# Nanobody mutations at an interface with a Methylophaga protein

The target is the gamma-glutamylcyclotransferase AIG2-like domain-containing protein from Methylophaga.

Target sequence: MTEQNTYLFVYGTLMKDTNHSMAQLLTKHSEFICRASMQGQLYLIDYYPGAILSESKDDIVYGELYKLSNASWVLSQLDDYEECSSSFPEPHEYQRQLITIQTHAADFSLTLAWAYLYQYPLNNKPRIKNGQFEVRYTDTK

Starting nanobody, numbered sequentially rather than by an antibody scheme: QLQLVESGGGLVQAGGSMRLSCAASRNIVIYKMGWHRQAPGKQRELVAKITSDVTVYADSVKGRFTISRDNTKNTVYLQMNSLKVEDTAVYYCAAYDHIERERYWGQGTQVTVSS

Predicted starting complex, target first:
Amino acid sequence: MTEQNTYLFVYGTLMKDTNHSMAQLLTKHSEFICRASMQGQLYLIDYYPGAILSESKDDIVYGELYKLSNASWVLSQLDDYEECSSSFPEPHEYQRQLITIQTHAADFSLTLAWAYLYQYPLNNKPRIKNGQFEVRYTDTK
Amino acid sequence: QLQLVESGGGLVQAGGSMRLSCAASRNIVIYKMGWHRQAPGKQRELVAKITSDVTVYADSVKGRFTISRDNTKNTVYLQMNSLKVEDTAVYYCAAYDHIERERYWGQGTQVTVSS
């Protein structure tokens, strides 16, 4: 029996606070594999990242590759959390897609992984040209 | 943390209009904001959602409801027109923090549409 794809590519940072519900879900059901990248463009959507695919080999989005245990269930929870499951009205801000990922392990291999790609208009959103999302979180009054 | 307080609910005749307000305890610029509703015995459902410049509506309310936000007042609104009896529910304001993957809820305001 061929295993279904259980890899998830994350190009934003995972939550730093493991006491929050979705961070706990991912901590319990995922294993970090390696750093990785996708061929794409990264944008800043207010305070959070959104990536799209690109046909340019110069366009790269950096992130991390995770292996999910209980992948079908975990992905269904993530889809509901991202409000992109069938129970949510379109257009969806993100769409889960299976995409090609370059691993940054010693063998530099290609693999397929799930990723949440941005679907809303980008015409007034700044591009993160170095392809690396960094959380800049300032606690203000 | 973030606290949300809804107001503006009450009793209204079918075909009428009502405007809900949601006051936030802090700056809402960084949150995705939305309205959900829950009728007795049913699951909570998304009614409307607003990001910085995109709005999304449930099919059942398109063309009748309008979500808007005023970031200077830390307030989100839901204008409800052409109300139907099936719009009767408790309406909840919600804020979503994508980085922390947390959702914050108000306590709700009752909307009752009489025929």

All structures and binding effects described here are computed predictions, not measurements.

## CDR3 and the surface around target Y47, Y81 and H20

The first mutant combines Y96→N and H98→E in the binder's CDR3. Y96 rests against target Y81, while H98 contacts target Y48 and Y94 and hydrogen-bonds to target E82. The pair is predicted to improve binding and becomes the current lead. N96 only grazes the target, but E98 lies against target Y47 and Y48, and the backbones of binder E98 and I99 bond to target Y47 and T13, respectively. These bonds may outweigh repulsion between E98 and target E82, though neither mutation can be credited alone.

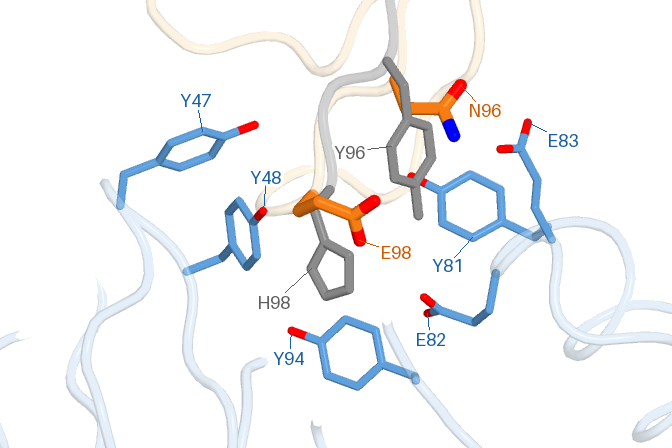
Y96→N and H98→E, with old side chains gray, new ones orange, and target residues including Y47, Y48, Y81 and E82 blue. Throughout, dashed lines are the polar contacts of just the one model drawn; the text counts only contacts that most of the models share.

E100→W replaces a glutamate that forms a salt bridge with target K16. Predicted binding is essentially unchanged, and the mutation is not kept. The tryptophan lies against target K16 and H20, and the added surface may roughly repay the lost ion pair.

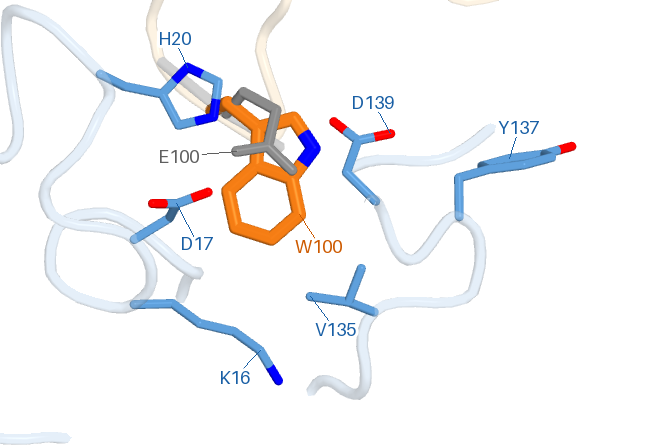
E100→W near target K16, D17 and H20.

E98→L is paired with Y104→Q. E98 sits against target Y47 and Y48, whereas Y104 has no persistent partner. The calculation disfavors this mutant, so both residues stay. No reliable bound arrangement emerges, so contacts cannot explain the result.

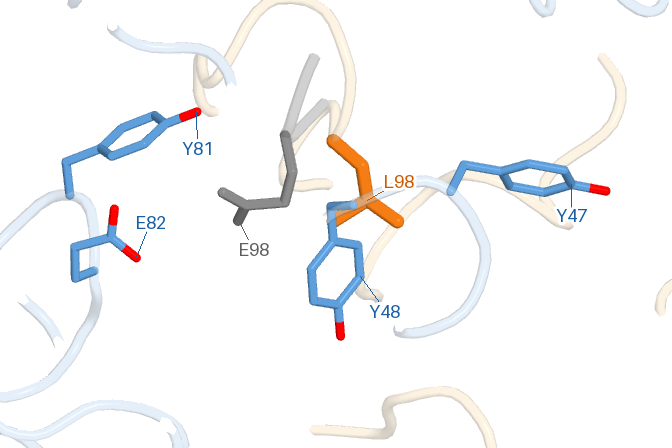
E98→L with target Y47, Y48, Y81 and E82.

R101→Y changes an arginine that touches target M15 and Y81 and pairs with target E82. The mutant is a better predicted binder and becomes the current lead. Y101 settles against target T13, M22 and Y81, suggesting that an aromatic ring suits this partly nonpolar site better than a flexible cation.

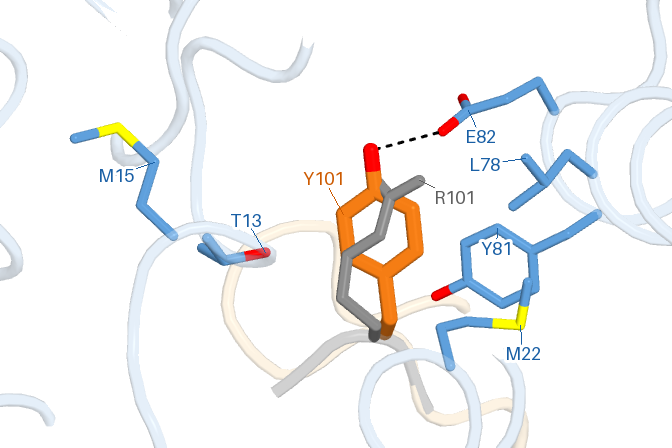
R101→Y among target T13, M15, M22, Y81 and E82.

## Contacts with target E83 and Y47

In CDR2, K49→I replaces a lysine that forms a salt bridge with target E83. The mutation is predicted to impair binding and is dropped. Isoleucine still touches the glutamate but cannot balance its charge. Binder K32 takes up that pairing and leaves target Y48, apparently an inadequate exchange.

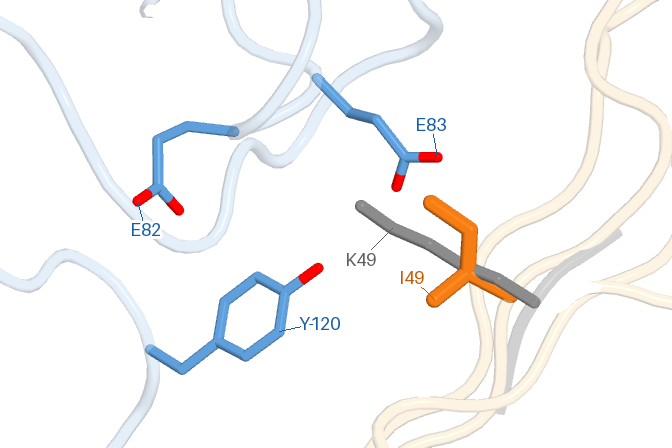
K49→I near target E82, E83 and Y120.

N96→R alters a CDR3 residue that only brushes target Y81 and E83. The calculation strongly favors it, and the current lead now carries R96, E98 and Y101. The arginine lies along target Y81 and E83, hydrogen-bonds to the Y81 backbone, and forms salt bridges with both target E82 and E83. Its long reach and broad, positive guanidinium group probably let it serve both acids at once.

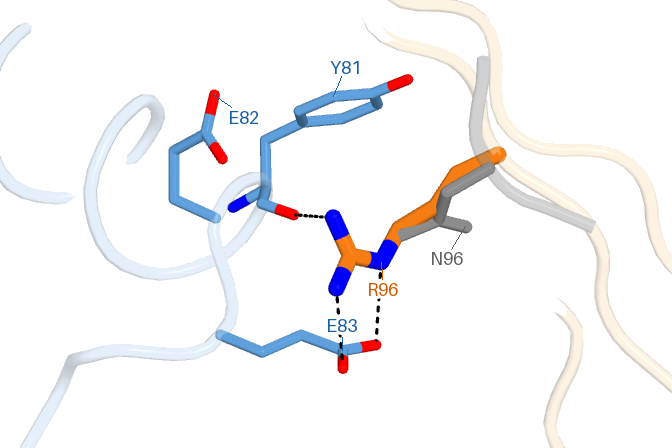
N96→R beside target Y81, E82 and E83.

In CDR1, I30→V shortens a residue that leans on target Y47 and bonds to it through the backbone. The mutant is about equal by the score, and I30 stays. Valine preserves both interactions, so the extra methyl group appears dispensable.

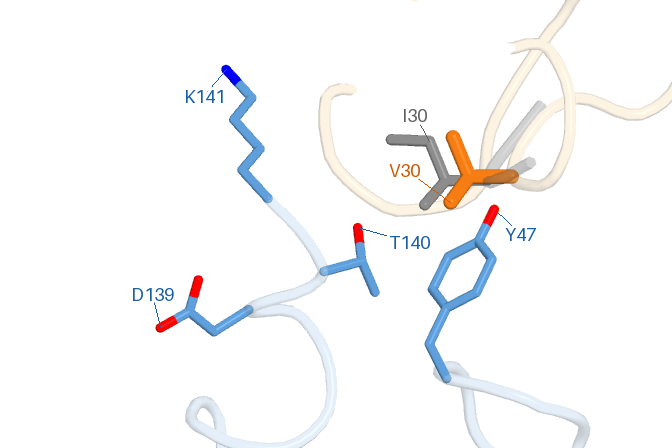
I30→V near target Y47 and T140.

D97→F changes a CDR3 residue whose backbone bonds to target Y81. This mutant is a poorer predicted binder and is set aside. Phenylalanine keeps that bond and reaches target Y47 and D139, but binder R96 loses its salt bridge to target E82. The ring may cost more by disturbing its neighbor than it gains in packing.

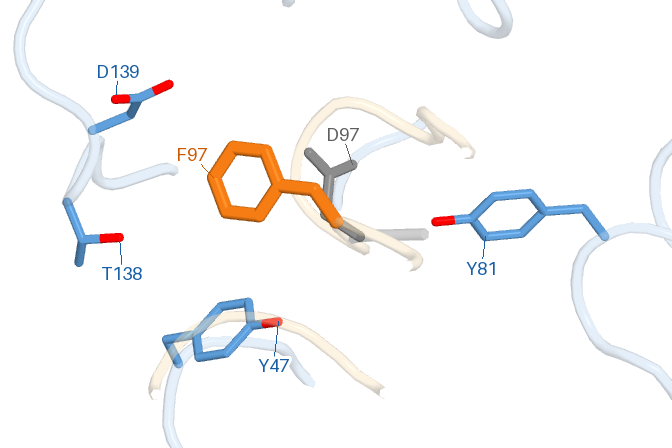
D97→F with target Y47, Y81 and D139.

## The target's glutamates and proline-rich loop

K32→N and V56→R are introduced together. K32 contacts target Y48 and pairs with target E93, while V56 rests on target P89 and P91. The mutant is far inferior by the score, and neither mutation is kept. N32 makes only a hydrogen bond to target E93, and R56 contacts target P91 and Y120, bonding to the proline's backbone. Binder D53 and R96 also lose salt bridges to target K125 and E82, respectively. Weaker charge pairing is a plausible cause, but the two mutations' effects cannot be separated.

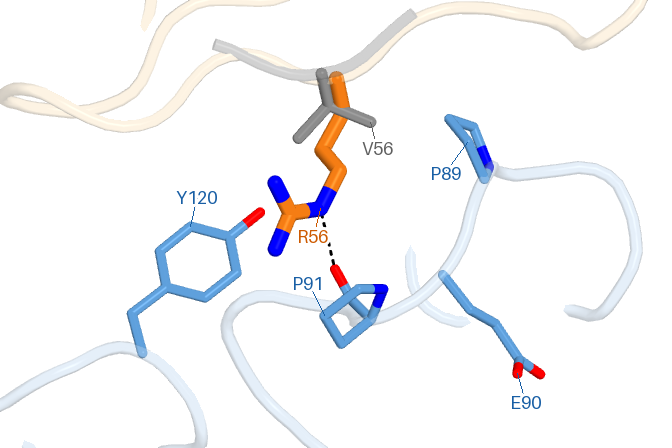
V56→R beside target P89, P91 and Y120.

R103→D reverses the charge of a residue that pairs with target E83 and bonds to the backbones of target D80 and Y81. It is predicted to impair binding severely, so R103 remains. The aspartate finds no lasting partner, and binder R96 loses its bridge to target E82. This acidic surface probably repels the new carboxylate.

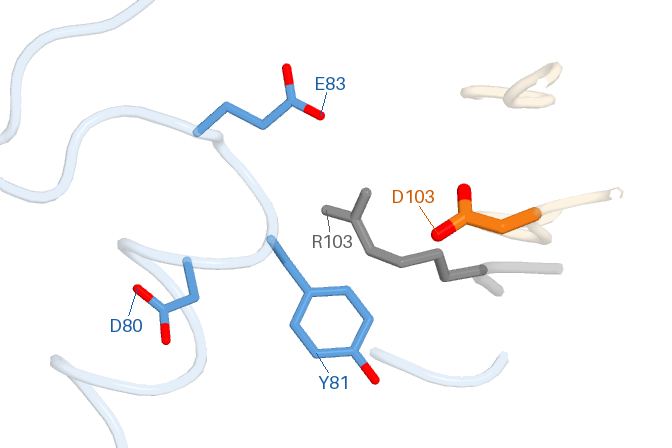
R103→D near target D80, Y81 and E83.

R96→K exchanges the arginine spanning target E82 and E83 for another cation. The calculation strongly disfavors it, and the current lead stands. Lysine keeps the interactions with target Y81 and the salt bridge to E83, but not the one to E82. Positive charge alone thus seems insufficient without arginine's shape.

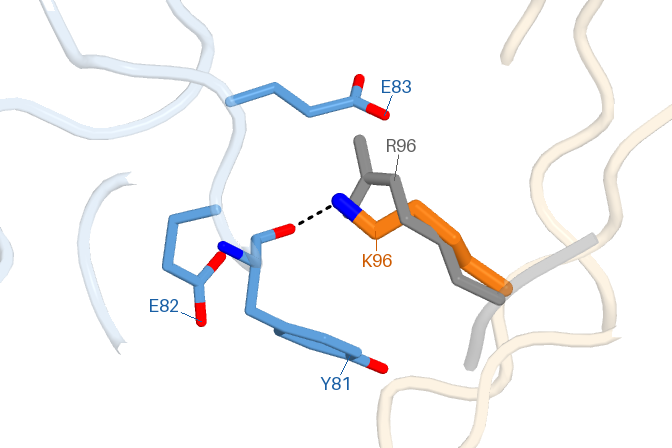
R96→K with target Y81, E82 and E83.

K49→R makes the opposite exchange at a lysine paired with target E83. The result is a poorer predicted binder, and K49 is retained. Arginine keeps the salt bridge and adds hydrogen bonds to target Y120 and the P91 backbone, so the contacts do not account for the decline.

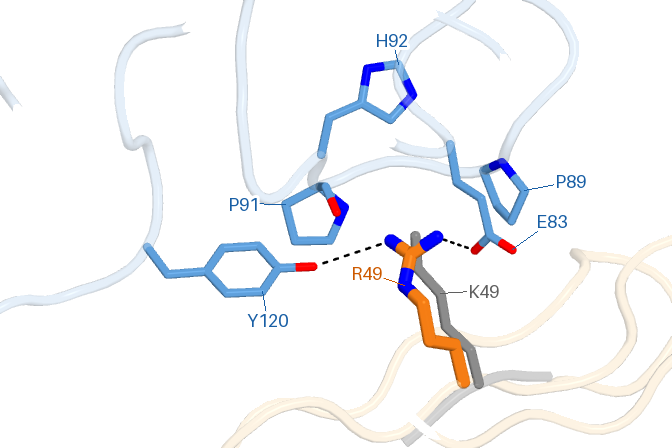
K49→R among target E83, P91 and Y120.

## CDR contacts with the target's tyrosines and prolines

E98→H restores the starting histidine, together with I99→V. E98 contacts target Y47 and Y48, with backbone bonds to target T13 and Y47, while I99 touches target Y47 and T138. The pair is inferior by the score and is not adopted. H98 still meets both tyrosines, and the V99 backbone bonds to target H20. Losing the bond to target Y47, the I99 packing and the bridge from binder R96 to target E82 may outweigh any relief of charge repulsion.

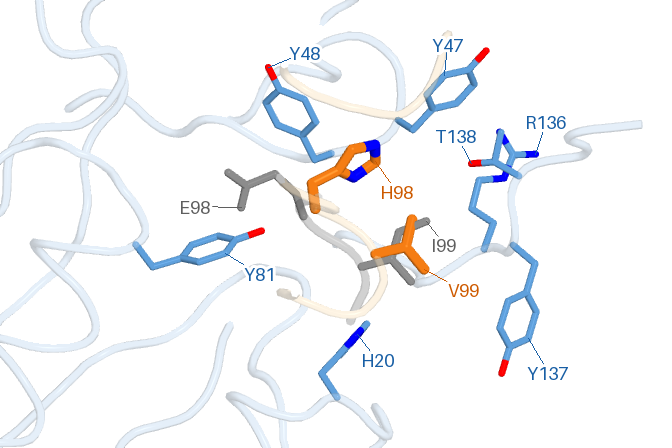
E98→H and I99→V near target H20, Y47, Y48 and T138.

V56→L accompanies D97→L. V56 sits on target P89 and P91, and the D97 backbone bonds to target Y81. This is a much poorer predicted binder, and both mutations are discarded. L56 merely skims the prolines, while L97 keeps the backbone bond and touches target Y47. Binder R96 loses its bridge to target E82, as with D97→F, hinting that nonpolar bulk at 97 unsettles CDR3, although L56 may also contribute.

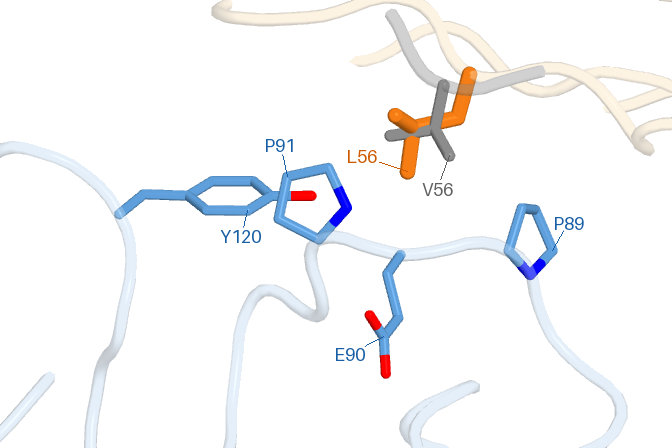
V56→L beside target P89, E90, P91 and Y120.

V54→I enlarges a CDR2 residue resting on target Y120. The calculation shows no clear preference, and V54 stays. Isoleucine makes the same contact, suggesting that the extra carbon fits but adds little.

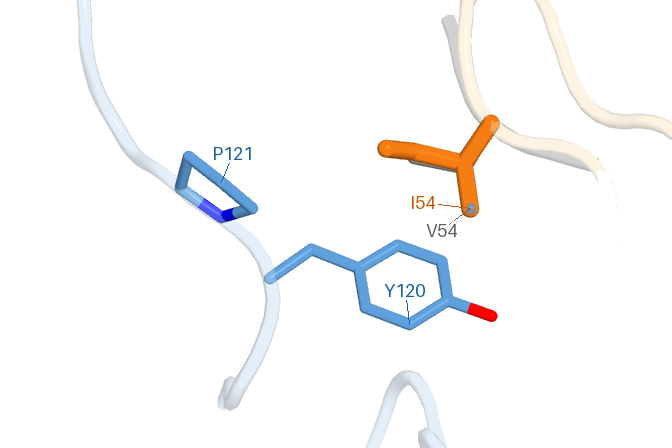
V54→I near target Y120 and P121.

R96→L puts a nonpolar side chain where arginine engages target Y81, E82 and E83. It is predicted to impair binding and is not kept. Leucine retains only the packing against target Y81, consistent with a role for arginine's paired salt bridges. The contacts do not explain why it costs less than lysine.

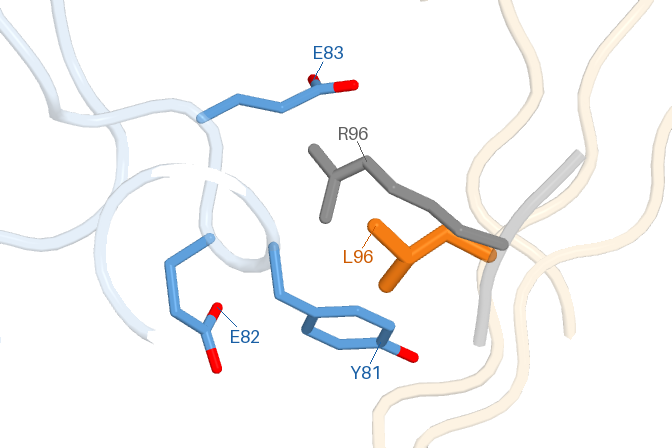
R96→L beside target Y81, E82 and E83.

E98→I is combined with E102→F. E98 lies against target Y47 and Y48, while E102 contacts target H20 and S21 and hydrogen-bonds with target S21 and Y81. The mutant is disfavored by the calculation, leaving the current lead unchanged. I98 touches both tyrosines but lacks the backbone bond to target Y47, and F102 hardly reaches the target. Binder R96 and R103 also lose polar contacts, so the pair probably loosens the network around target Y81 and E82.

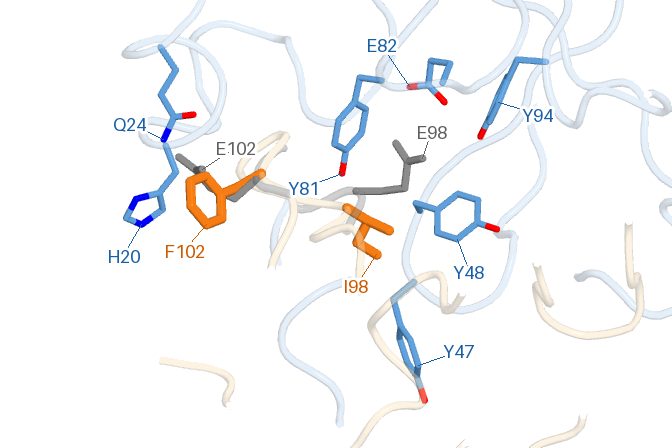
E98→I and E102→F with target H20, Y47, Y48 and Y81.

K32→W replaces the lysine that lies against target Y48 and pairs with target E93. The mutant is far inferior by the score and is dropped. Its bound position is too uncertain to assign contacts, though lost charge and added bulk are both plausible causes.

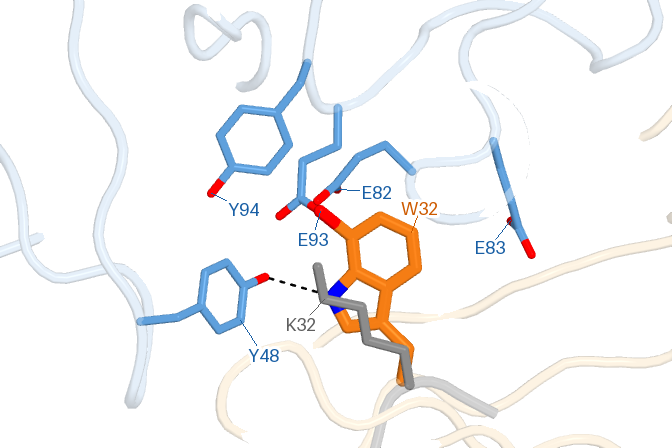
K32→W near target Y48, E83 and E93.

## The interface as a whole

The best design carries Y96→R, H98→E and R101→Y. It is a far better predicted binder than the starting nanobody, and its interface is modelled with confidence.

Final sequence: QLQLVESGGGLVQAGGSMRLSCAASRNIVIYKMGWHRQAPGKQRELVAKITSDVTVYADSVKGRFTISRDNTKNTVYLQMNSLKVEDTAVYYCAARDEIEYERYWGQGTQVTVSS

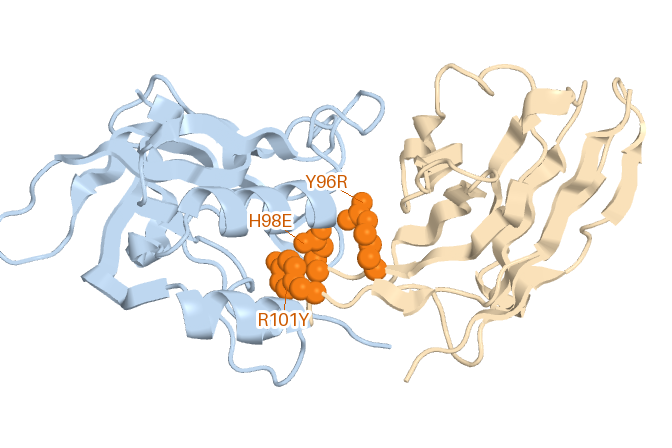
The final complex, with the target pale blue, the binder pale orange, and side chains that differ from the start as orange spheres.

The predictions favor specific cations facing the target's glutamates: arginine at binder position 96 to span E82 and E83, arginine at 103 and lysine at 49 for E83, and lysine at 32 for E93. They also favor tyrosine at 101 against target T13, M22 and Y81. Binder E98, I99, E102 and V56 appear worth keeping, although that evidence comes only from double mutants. Either valine or isoleucine serves at 30 and 54, against target Y47 and Y120, and position 100 tolerates tryptophan.

The predictions disfavor removing or reversing those positive charges, interchanging lysine and arginine at 49 or 96, and placing a large nonpolar residue at 97. Added contacts alone do not ensure better predicted binding, and many disfavored mutants share the loss of the salt bridge between binder R96 and target E82.